# Side-chain swaps in a minibinder against a TPM domain-containing protein

The target is a TPM domain-containing protein from Bacteroidota.

Target sequence: MRCQKAILFLLIILSYISSSCTTQETESQNQSIELASSDSKARKFPKPIGYINDFENVFTDEQEQELTKLLTGYNQETTNAIAVITVSSIEPYSDFDQYALEISEEWGVGEKGKDNGLTILFSKKLQRIRISTGLGTERILTNEVCQRIIDHTIVPKLKEGKFFEGISSGLVELIEQWKQTDNHVTI

Starting binder: MKSKAEKLAEEYKKDPNFRIARIVRDDDGNEIILFYFKNGSNKFARFRKDENGDVAERIFIWAGISIRF

Structure prediction before any mutation:
Amino acid sequence: MRCQKAILFLLIILSYISSSCTTQETESQNQSIELASSDSKARKFPKPIGYINDFENVFTDEQEQELTKLLTGYNQETTNAIAVITVSSIEPYSDFDQYALEISEEWGVGEKGKDNGLTILFSKKLQRIRISTGLGTERILTNEVCQRIIDHTIVPKLKEGKFFEGISSGLVELIEQWKQTDNHVTI
Amino acid sequence: MKSKAEKLAEEYKKDPNFRIARIVRDDDGNEIILFYFKNGSNKFARFRKDENGDVAERIFIWAGISIRF
């Protein structure tokens, strides 16, 4: 009885393993394009206030003015546009990345034809941060660069509840990186 | 028939970093495509219809990365 159970169990395991491996790889390889029911109805996003759009009230008025001065000065110097957006909710959206990309497009951050926009979407409540870049900006501030700045400069401060310090330091690093690469790029 | 968004998704499937694309429609029936890559990055494009109902143009590609903290 033990030998029969062991043999039958072994045969079942082999069949299961083969079927499971095939099924798992099929899902990861064959499901590359998904059509979804849209939660992205044409909704009005909040109206832009300026460079700093603190709808979650994570900054003091003085802190907001300081960040606004930084981003206004950078825009005047370079035409590059950075907007910071804080939100407590993305409803009716369920996908933070989709919300961030669509609000960035809707607000039209950057100059047409240059695609030199960058947005930071931050939510204290959702514990999410995203940097979105126009294609012109992406060539300079790649996702790898942005991830490094988020991981090493911004997020440690956000975890401590130091939202202004994290965002401010992150913005300074983004601008410095942007300036360095722009200075090396000639026609 | 494949839409312009679906054709663009087929092009991105050739990228070894490609993971999945999601195609949705806004309330005006414009296609929106979201690309998700294995490294956690993503891209966005919208295809708008003209006054005749034909797909006229791709309106923009945004890229980016998001982190949960």

Every structure and binding outcome here was computed, and none was measured.

## N to Y at position 42, A to P at position 63

In the binder's third strand, N42 hydrogen-bonded to target D97 and R130. In its fourth, A63 paired backbones with target T133 and touched E138. With both swaps in place, the binder was predicted to fall far short of the starting design. It could not be placed reliably on the target. Proline lacks the backbone NH used in strand pairing, and tyrosine is much bulkier than asparagine, so either could have been responsible.

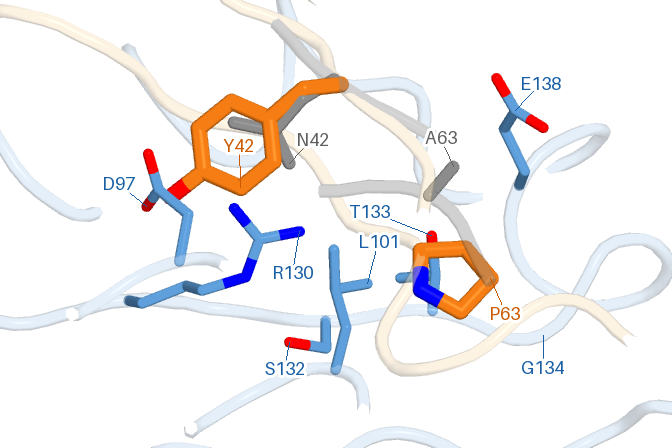
N to Y at position 42 and A to P at position 63, laid onto the earlier pose near target D97, R130 and T133, with old side chains gray, new ones orange and target residues blue. Each close-up shows one of several predicted models, with close polar atoms joined by dashes; the text goes by what most predictions agree on, which may be fewer bonds.

## K to R at position 43

Binder K43, in the third strand, formed a salt bridge with target E138. The computed call for arginine was that binding went sharply up, making this variant the running best. R43 kept the bridge, and binder R48 gained one with target E106. Arginine's broad guanidinium group may engage a carboxylate better, though the contacts did not fully explain so large a gain.

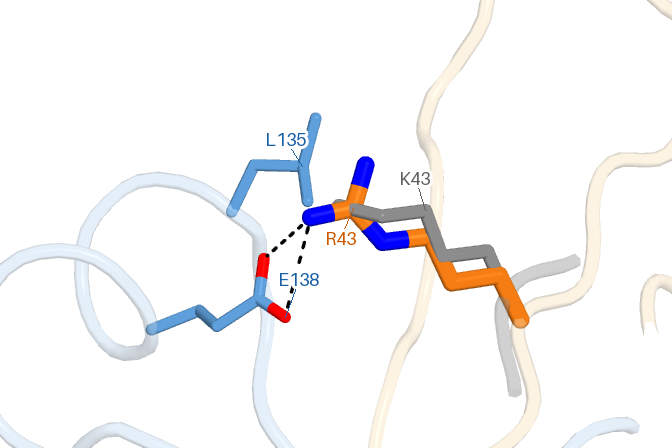
K to R at position 43, with target L135 and E138.

## S to K at position 66

Binder S66, in the fourth strand, hydrogen-bonded to target D97 and R128 and rested against R130. Applied to this binder, lysine was predicted to be severely detrimental. No dependable pose emerged. A long, positive side chain probably fitted poorly beside the target's arginines, where a small hydroxyl had been comfortable.

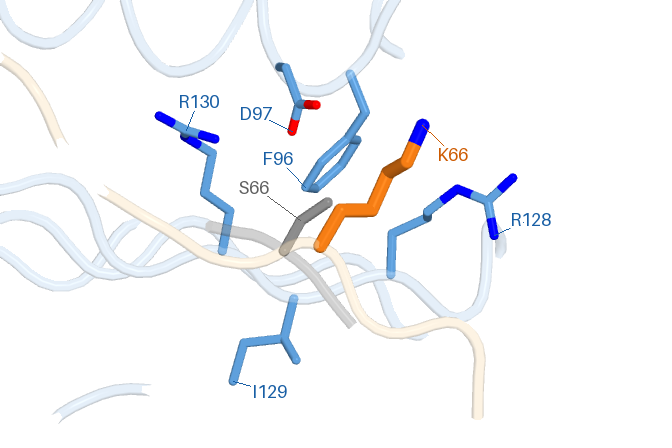
S to K at position 66, with target D97, R128 and R130.

## R to L at position 43, I to A at position 61

Binder R43 bridged to target E138, while I61, in a loop, lay against target L135. In the prediction, this pair appeared highly detrimental to binding. L43 only grazed L135, and A61 brushed T133, G134 and L135. Losing the charge pair, the hydrophobic contact or both could account for the drop.

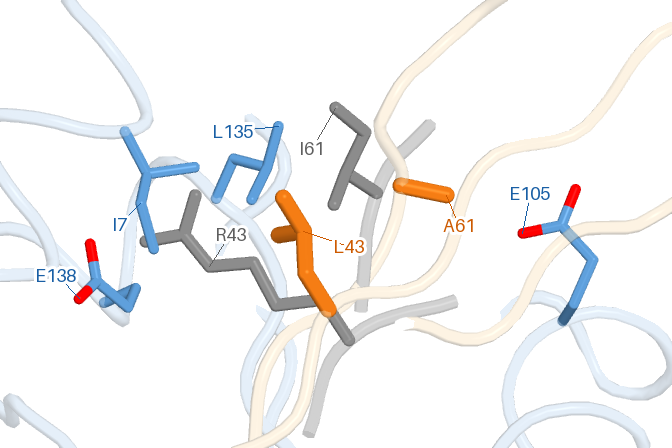
R to L at position 43 and I to A at position 61, with target L135 and E138.

## R to M at position 58

Binder loop residue R58 made a salt bridge with target D115. With methionine there, the binder's modelled hold loosened greatly. M58 found no lasting partner, and binder R46 lost its bridge to target E102. Methionine offers length without charge, which likely left it little to do beside an aspartate.

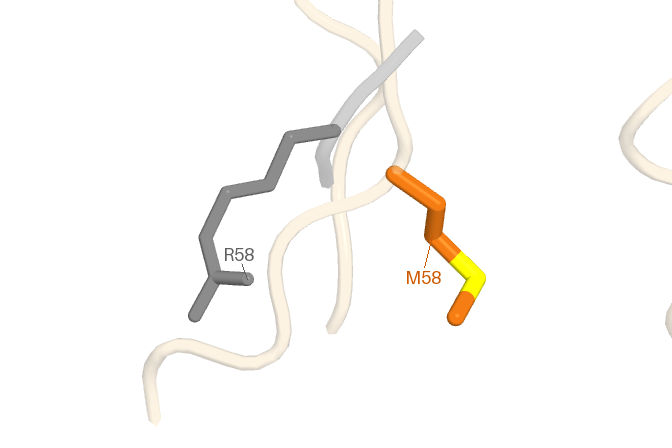
R to M at position 58, with the old binder laid onto the new pose and no target residue near enough to draw.

## N to V at position 42

Binder N42 touched target D97 and hydrogen-bonded to it and to R130. With valine in place, the binder was predicted to underperform the running best by a wide margin. V42 leaned on target L101 instead. Its side chain cannot hydrogen-bond, and the new hydrophobic contact was apparently a poor substitute at this polar spot.

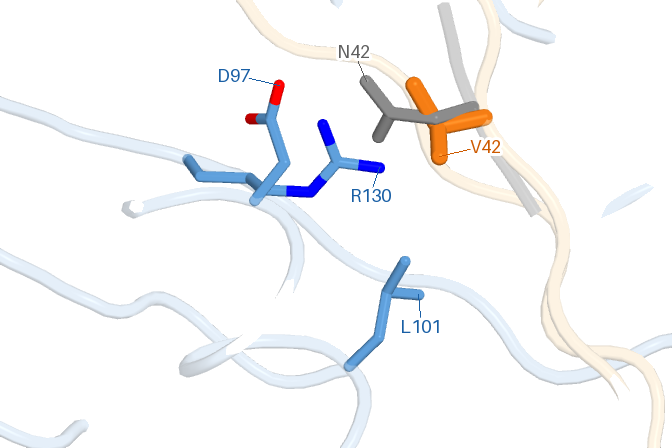
N to V at position 42, with target D97, L101 and R130.

## V to E at position 24

Binder V24, in the first strand, sat against target A36. The computed call for glutamate was that binding went up, and this variant became the running best. E24 formed a salt bridge with the target's own R43 and a hydrogen bond with target Q98. These polar contacts seemed to outweigh its closeness to the like-charged target E102.

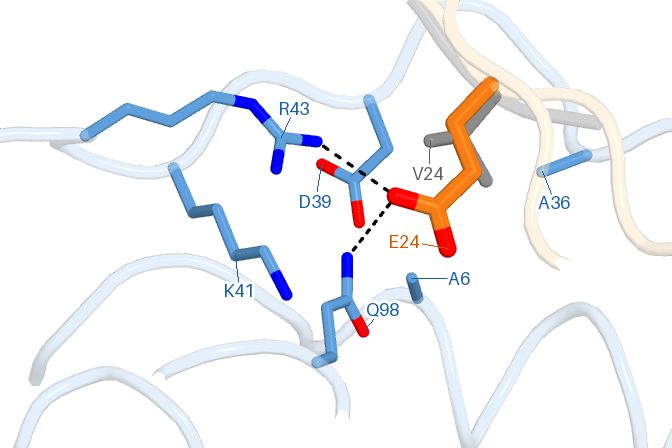
V to E at position 24, with target A36, R43 and Q98.

## S to T at position 41, I to A at position 65

Binder S41, in the third strand, skimmed target N143. I65, in the fourth, paired backbones with target I131 and pressed against Q147. Together, the swaps were predicted to be detrimental to binding. T41 met N143 more fully, but A65 kept only faint contacts and lost the pairing. The smaller alanine may have left the strand poorly seated, although neither swap was tested alone.

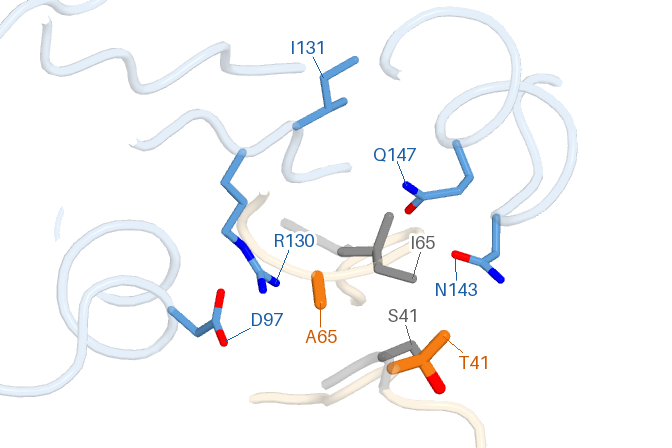
S to T at position 41 and I to A at position 65, with target I131, N143 and Q147.

## R to H at position 46

Binder R46, in the third strand, made salt bridges with target E102 and E105 and lay along the latter. Histidine appeared detrimental to predicted binding. H46 still touched E105 and hydrogen-bonded to it, but the bridges were gone. Shorter and mostly neutral, histidine was probably a weaker match for this acidic patch.

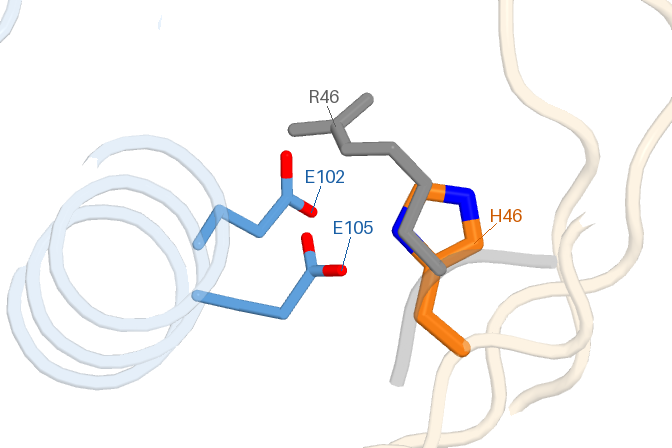
R to H at position 46, with target E102 and E105.

## R to N at position 46

This swap replaced the same arginine, the partner of target E102 and E105. With asparagine, the binder's computed hold loosened markedly. N46 retained just a hydrogen bond to E105. As with histidine, polarity alone did not seem to replace arginine's charge and reach.

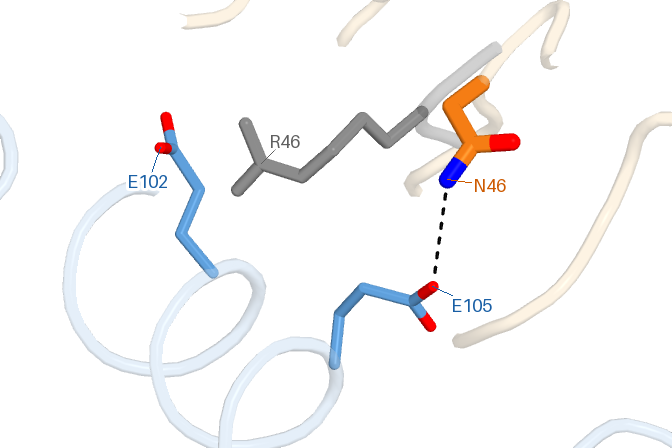
R to N at position 46, with target E102 and E105.

## A to M at position 21, I to L at position 65

Binder A21, in the first strand, paired backbones with target S32 and E34, while I65 paired with I131 and touched Q147. With both swaps in place, the binder was predicted to trail the running best badly. L65 kept its contacts and added target N143. M21 had no consistent contact, and the binder's first helix lost touch with target I33. This suggested a disturbance around position 21, without ruling out a cost from leucine.

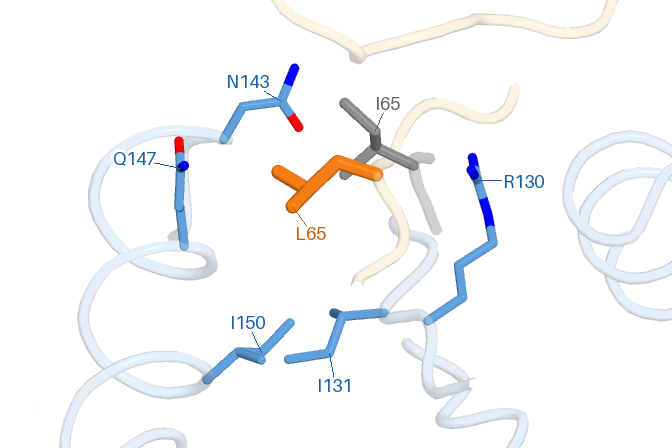
I to L at position 65, one of this variant's swaps, with target I131, N143 and Q147.

## L to N at position 34, I to V at position 65

Binder L34, in the second strand, rested on target Q98, and I65 met I131 and Q147. The computed call for this pair was that binding went down. V65 preserved its contacts and added target N143 and C146. N34 only brushed Q98 and E102, and the hydrogen bonds from binder E24 to Q98 and binder Y36 to target D95 disappeared. Losing leucine's bulk may have unsettled that region, but the swaps' effects could not be separated.

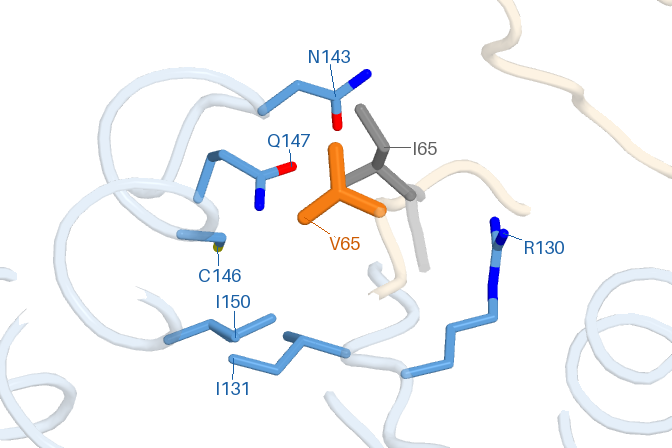
I to V at position 65, one of this variant's swaps, with target I131, C146 and Q147.

## R to Y at position 46

Binder R46 still bridged target E102 and E105 in the running best. Applied here, tyrosine was predicted to be strongly detrimental. Y46 made no persistent contact, and binder R48 lost its own bridge to E105. Size evidently did not make up for charge, in keeping with the histidine and asparagine variants.

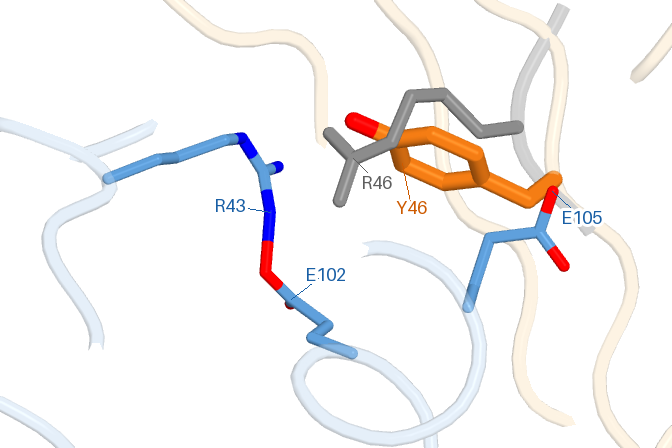
R to Y at position 46, with target R43, E102 and E105.

## F to Y at position 44

Binder F44, in the third strand, nestled against target L101, E102 and E105. Tyrosine appeared very detrimental to modelled binding. Y44 touched the same residues, although binder R46 lost its bridge to E102. The added hydroxyl may have been awkward beside the glutamates, but the contacts explained little of so large a loss.

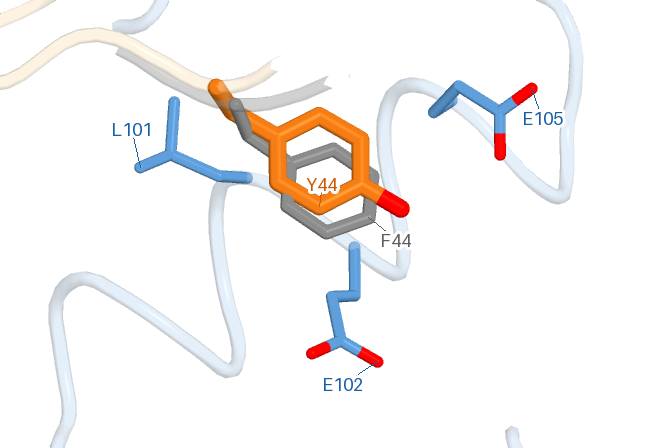
F to Y at position 44, with target L101, E102 and E105.

## N to E at position 42

In the running best, binder N42 touched target D97 and hydrogen-bonded to R130. With glutamate, the predicted hold loosened considerably. E42 gained a salt bridge with R130 but put a negative charge beside D97, and repulsion probably prevailed. Taken with valine, this suggested that the site suited a compact, neutral, polar residue.

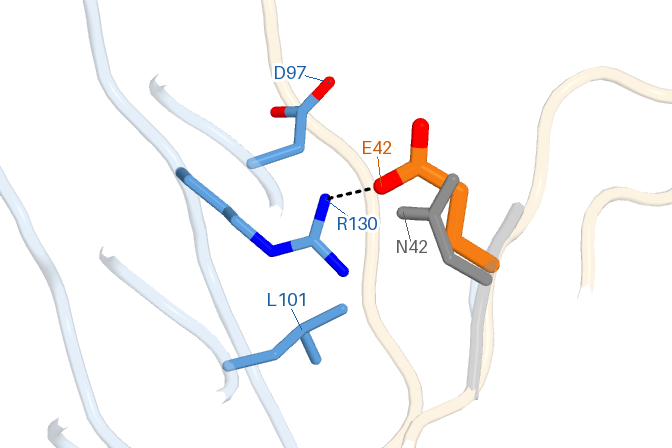
N to E at position 42, with target D97, L101 and R130.

## F to I at position 35, I to V at position 67

Binder F35, in the second strand, had no regular target contact. I67, in the fourth, paired backbones with target I129 and touched Q147 and I150. With both swaps in place, the binder was predicted to outperform the running best, and it took over that role. I35 stayed clear of the target, V67 kept the I129 and I150 contacts, and binder N42 regained its hydrogen bond to target D97. Subtly better seating of the sheet was possible, but the contacts gave no clear reason, and neither swap could be credited alone.

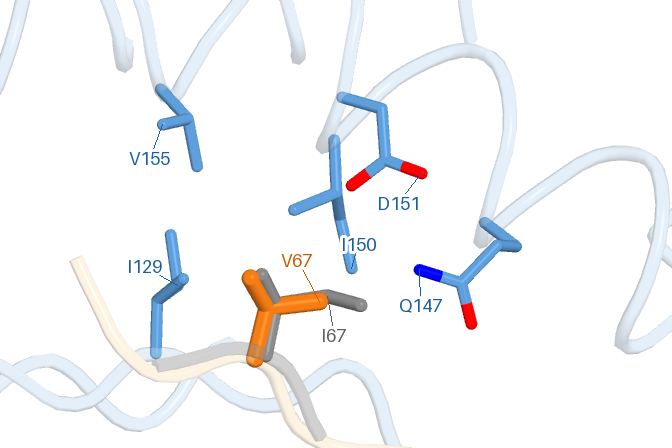
I to V at position 67, one of this variant's swaps, with target I129, Q147 and I150.

## F to Y at position 60

Binder loop residue F60 lay against target K112 and D115. The computed call for tyrosine was that binding stayed roughly flat, so the running best was retained. Y60 kept the same partners. This loop presumably had room for a hydroxyl but gained little from it.

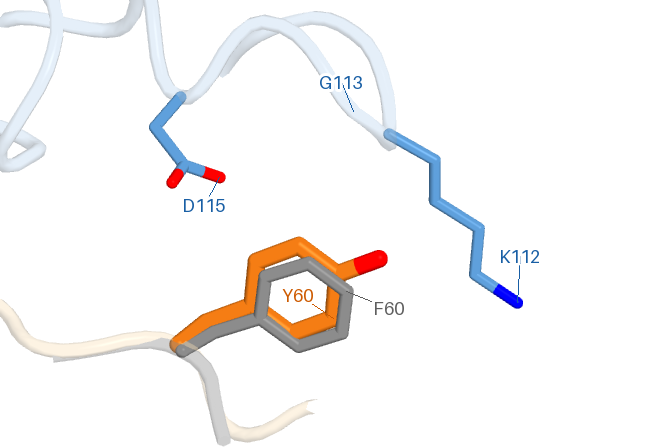
F to Y at position 60, with target K112, G113 and D115.

## G to Y at position 64

Binder G64, in the fourth strand, hydrogen-bonded through its backbone to target R130. Applied to this binder, tyrosine was predicted to be heavily detrimental. Y64 pressed on target R130 and S132, its backbone bond switched to N143, and binder N42 lost contact with target D97. The ring likely crowded a polar network that glycine had left room for.

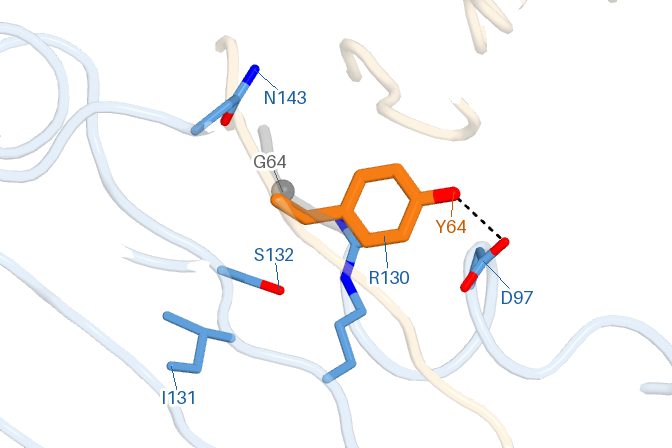
G to Y at position 64, with target D97, R130, S132 and N143.

## The overall best design

The best design carried K to R at position 43, V to E at position 24, F to I at position 35 and I to V at position 67. It was predicted to bind far better than the starting binder, with a confidently modelled interface.

Final binder: MKSKAEKLAEEYKKDPNFRIARIERDDDGNEIILIYFKNGSNRFARFRKDENGDVAERIFIWAGISVRF

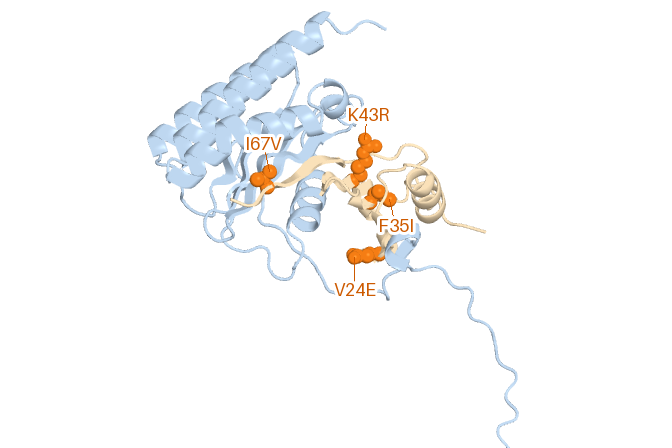
The whole final complex, with the target pale blue, the binder pale orange and side chains that differ from the start as orange spheres.

## What the predictions favor

The predictions favored a binder that paired backbones with the target in two places: binder positions 21 and 23 along target E34 and A36, and positions 61 to 69 along target L135 back to Q127. Within the latter stretch, glycine at 64 and serine at 66 did much better than the larger residues tried. Binder W62 and F69 made broad aromatic contacts, though neither was varied.

Charge mattered around these strands. The models favored arginine at binder positions 43, 46 and 58, facing target E138, the E102 and E105 pair, and D115, respectively. They also favored glutamate at 24, facing target R43 and Q98. Position 42 did best with neutral asparagine between target D97 and R130, and position 44 with phenylalanine. Position 60 accepted either phenylalanine or tyrosine, and valine at 67 was favored in combination with isoleucine at 35.

The changes to avoid, by these predictions, were removing those arginines' charges, putting a hydrophobic or acidic residue at 42, adding a hydroxyl at 44, and crowding 64 or 66. Positions 21, 34, 41, 61, 63 and 65 changed only in paired swaps that lowered predicted binding, so their original residues remained the safer choice.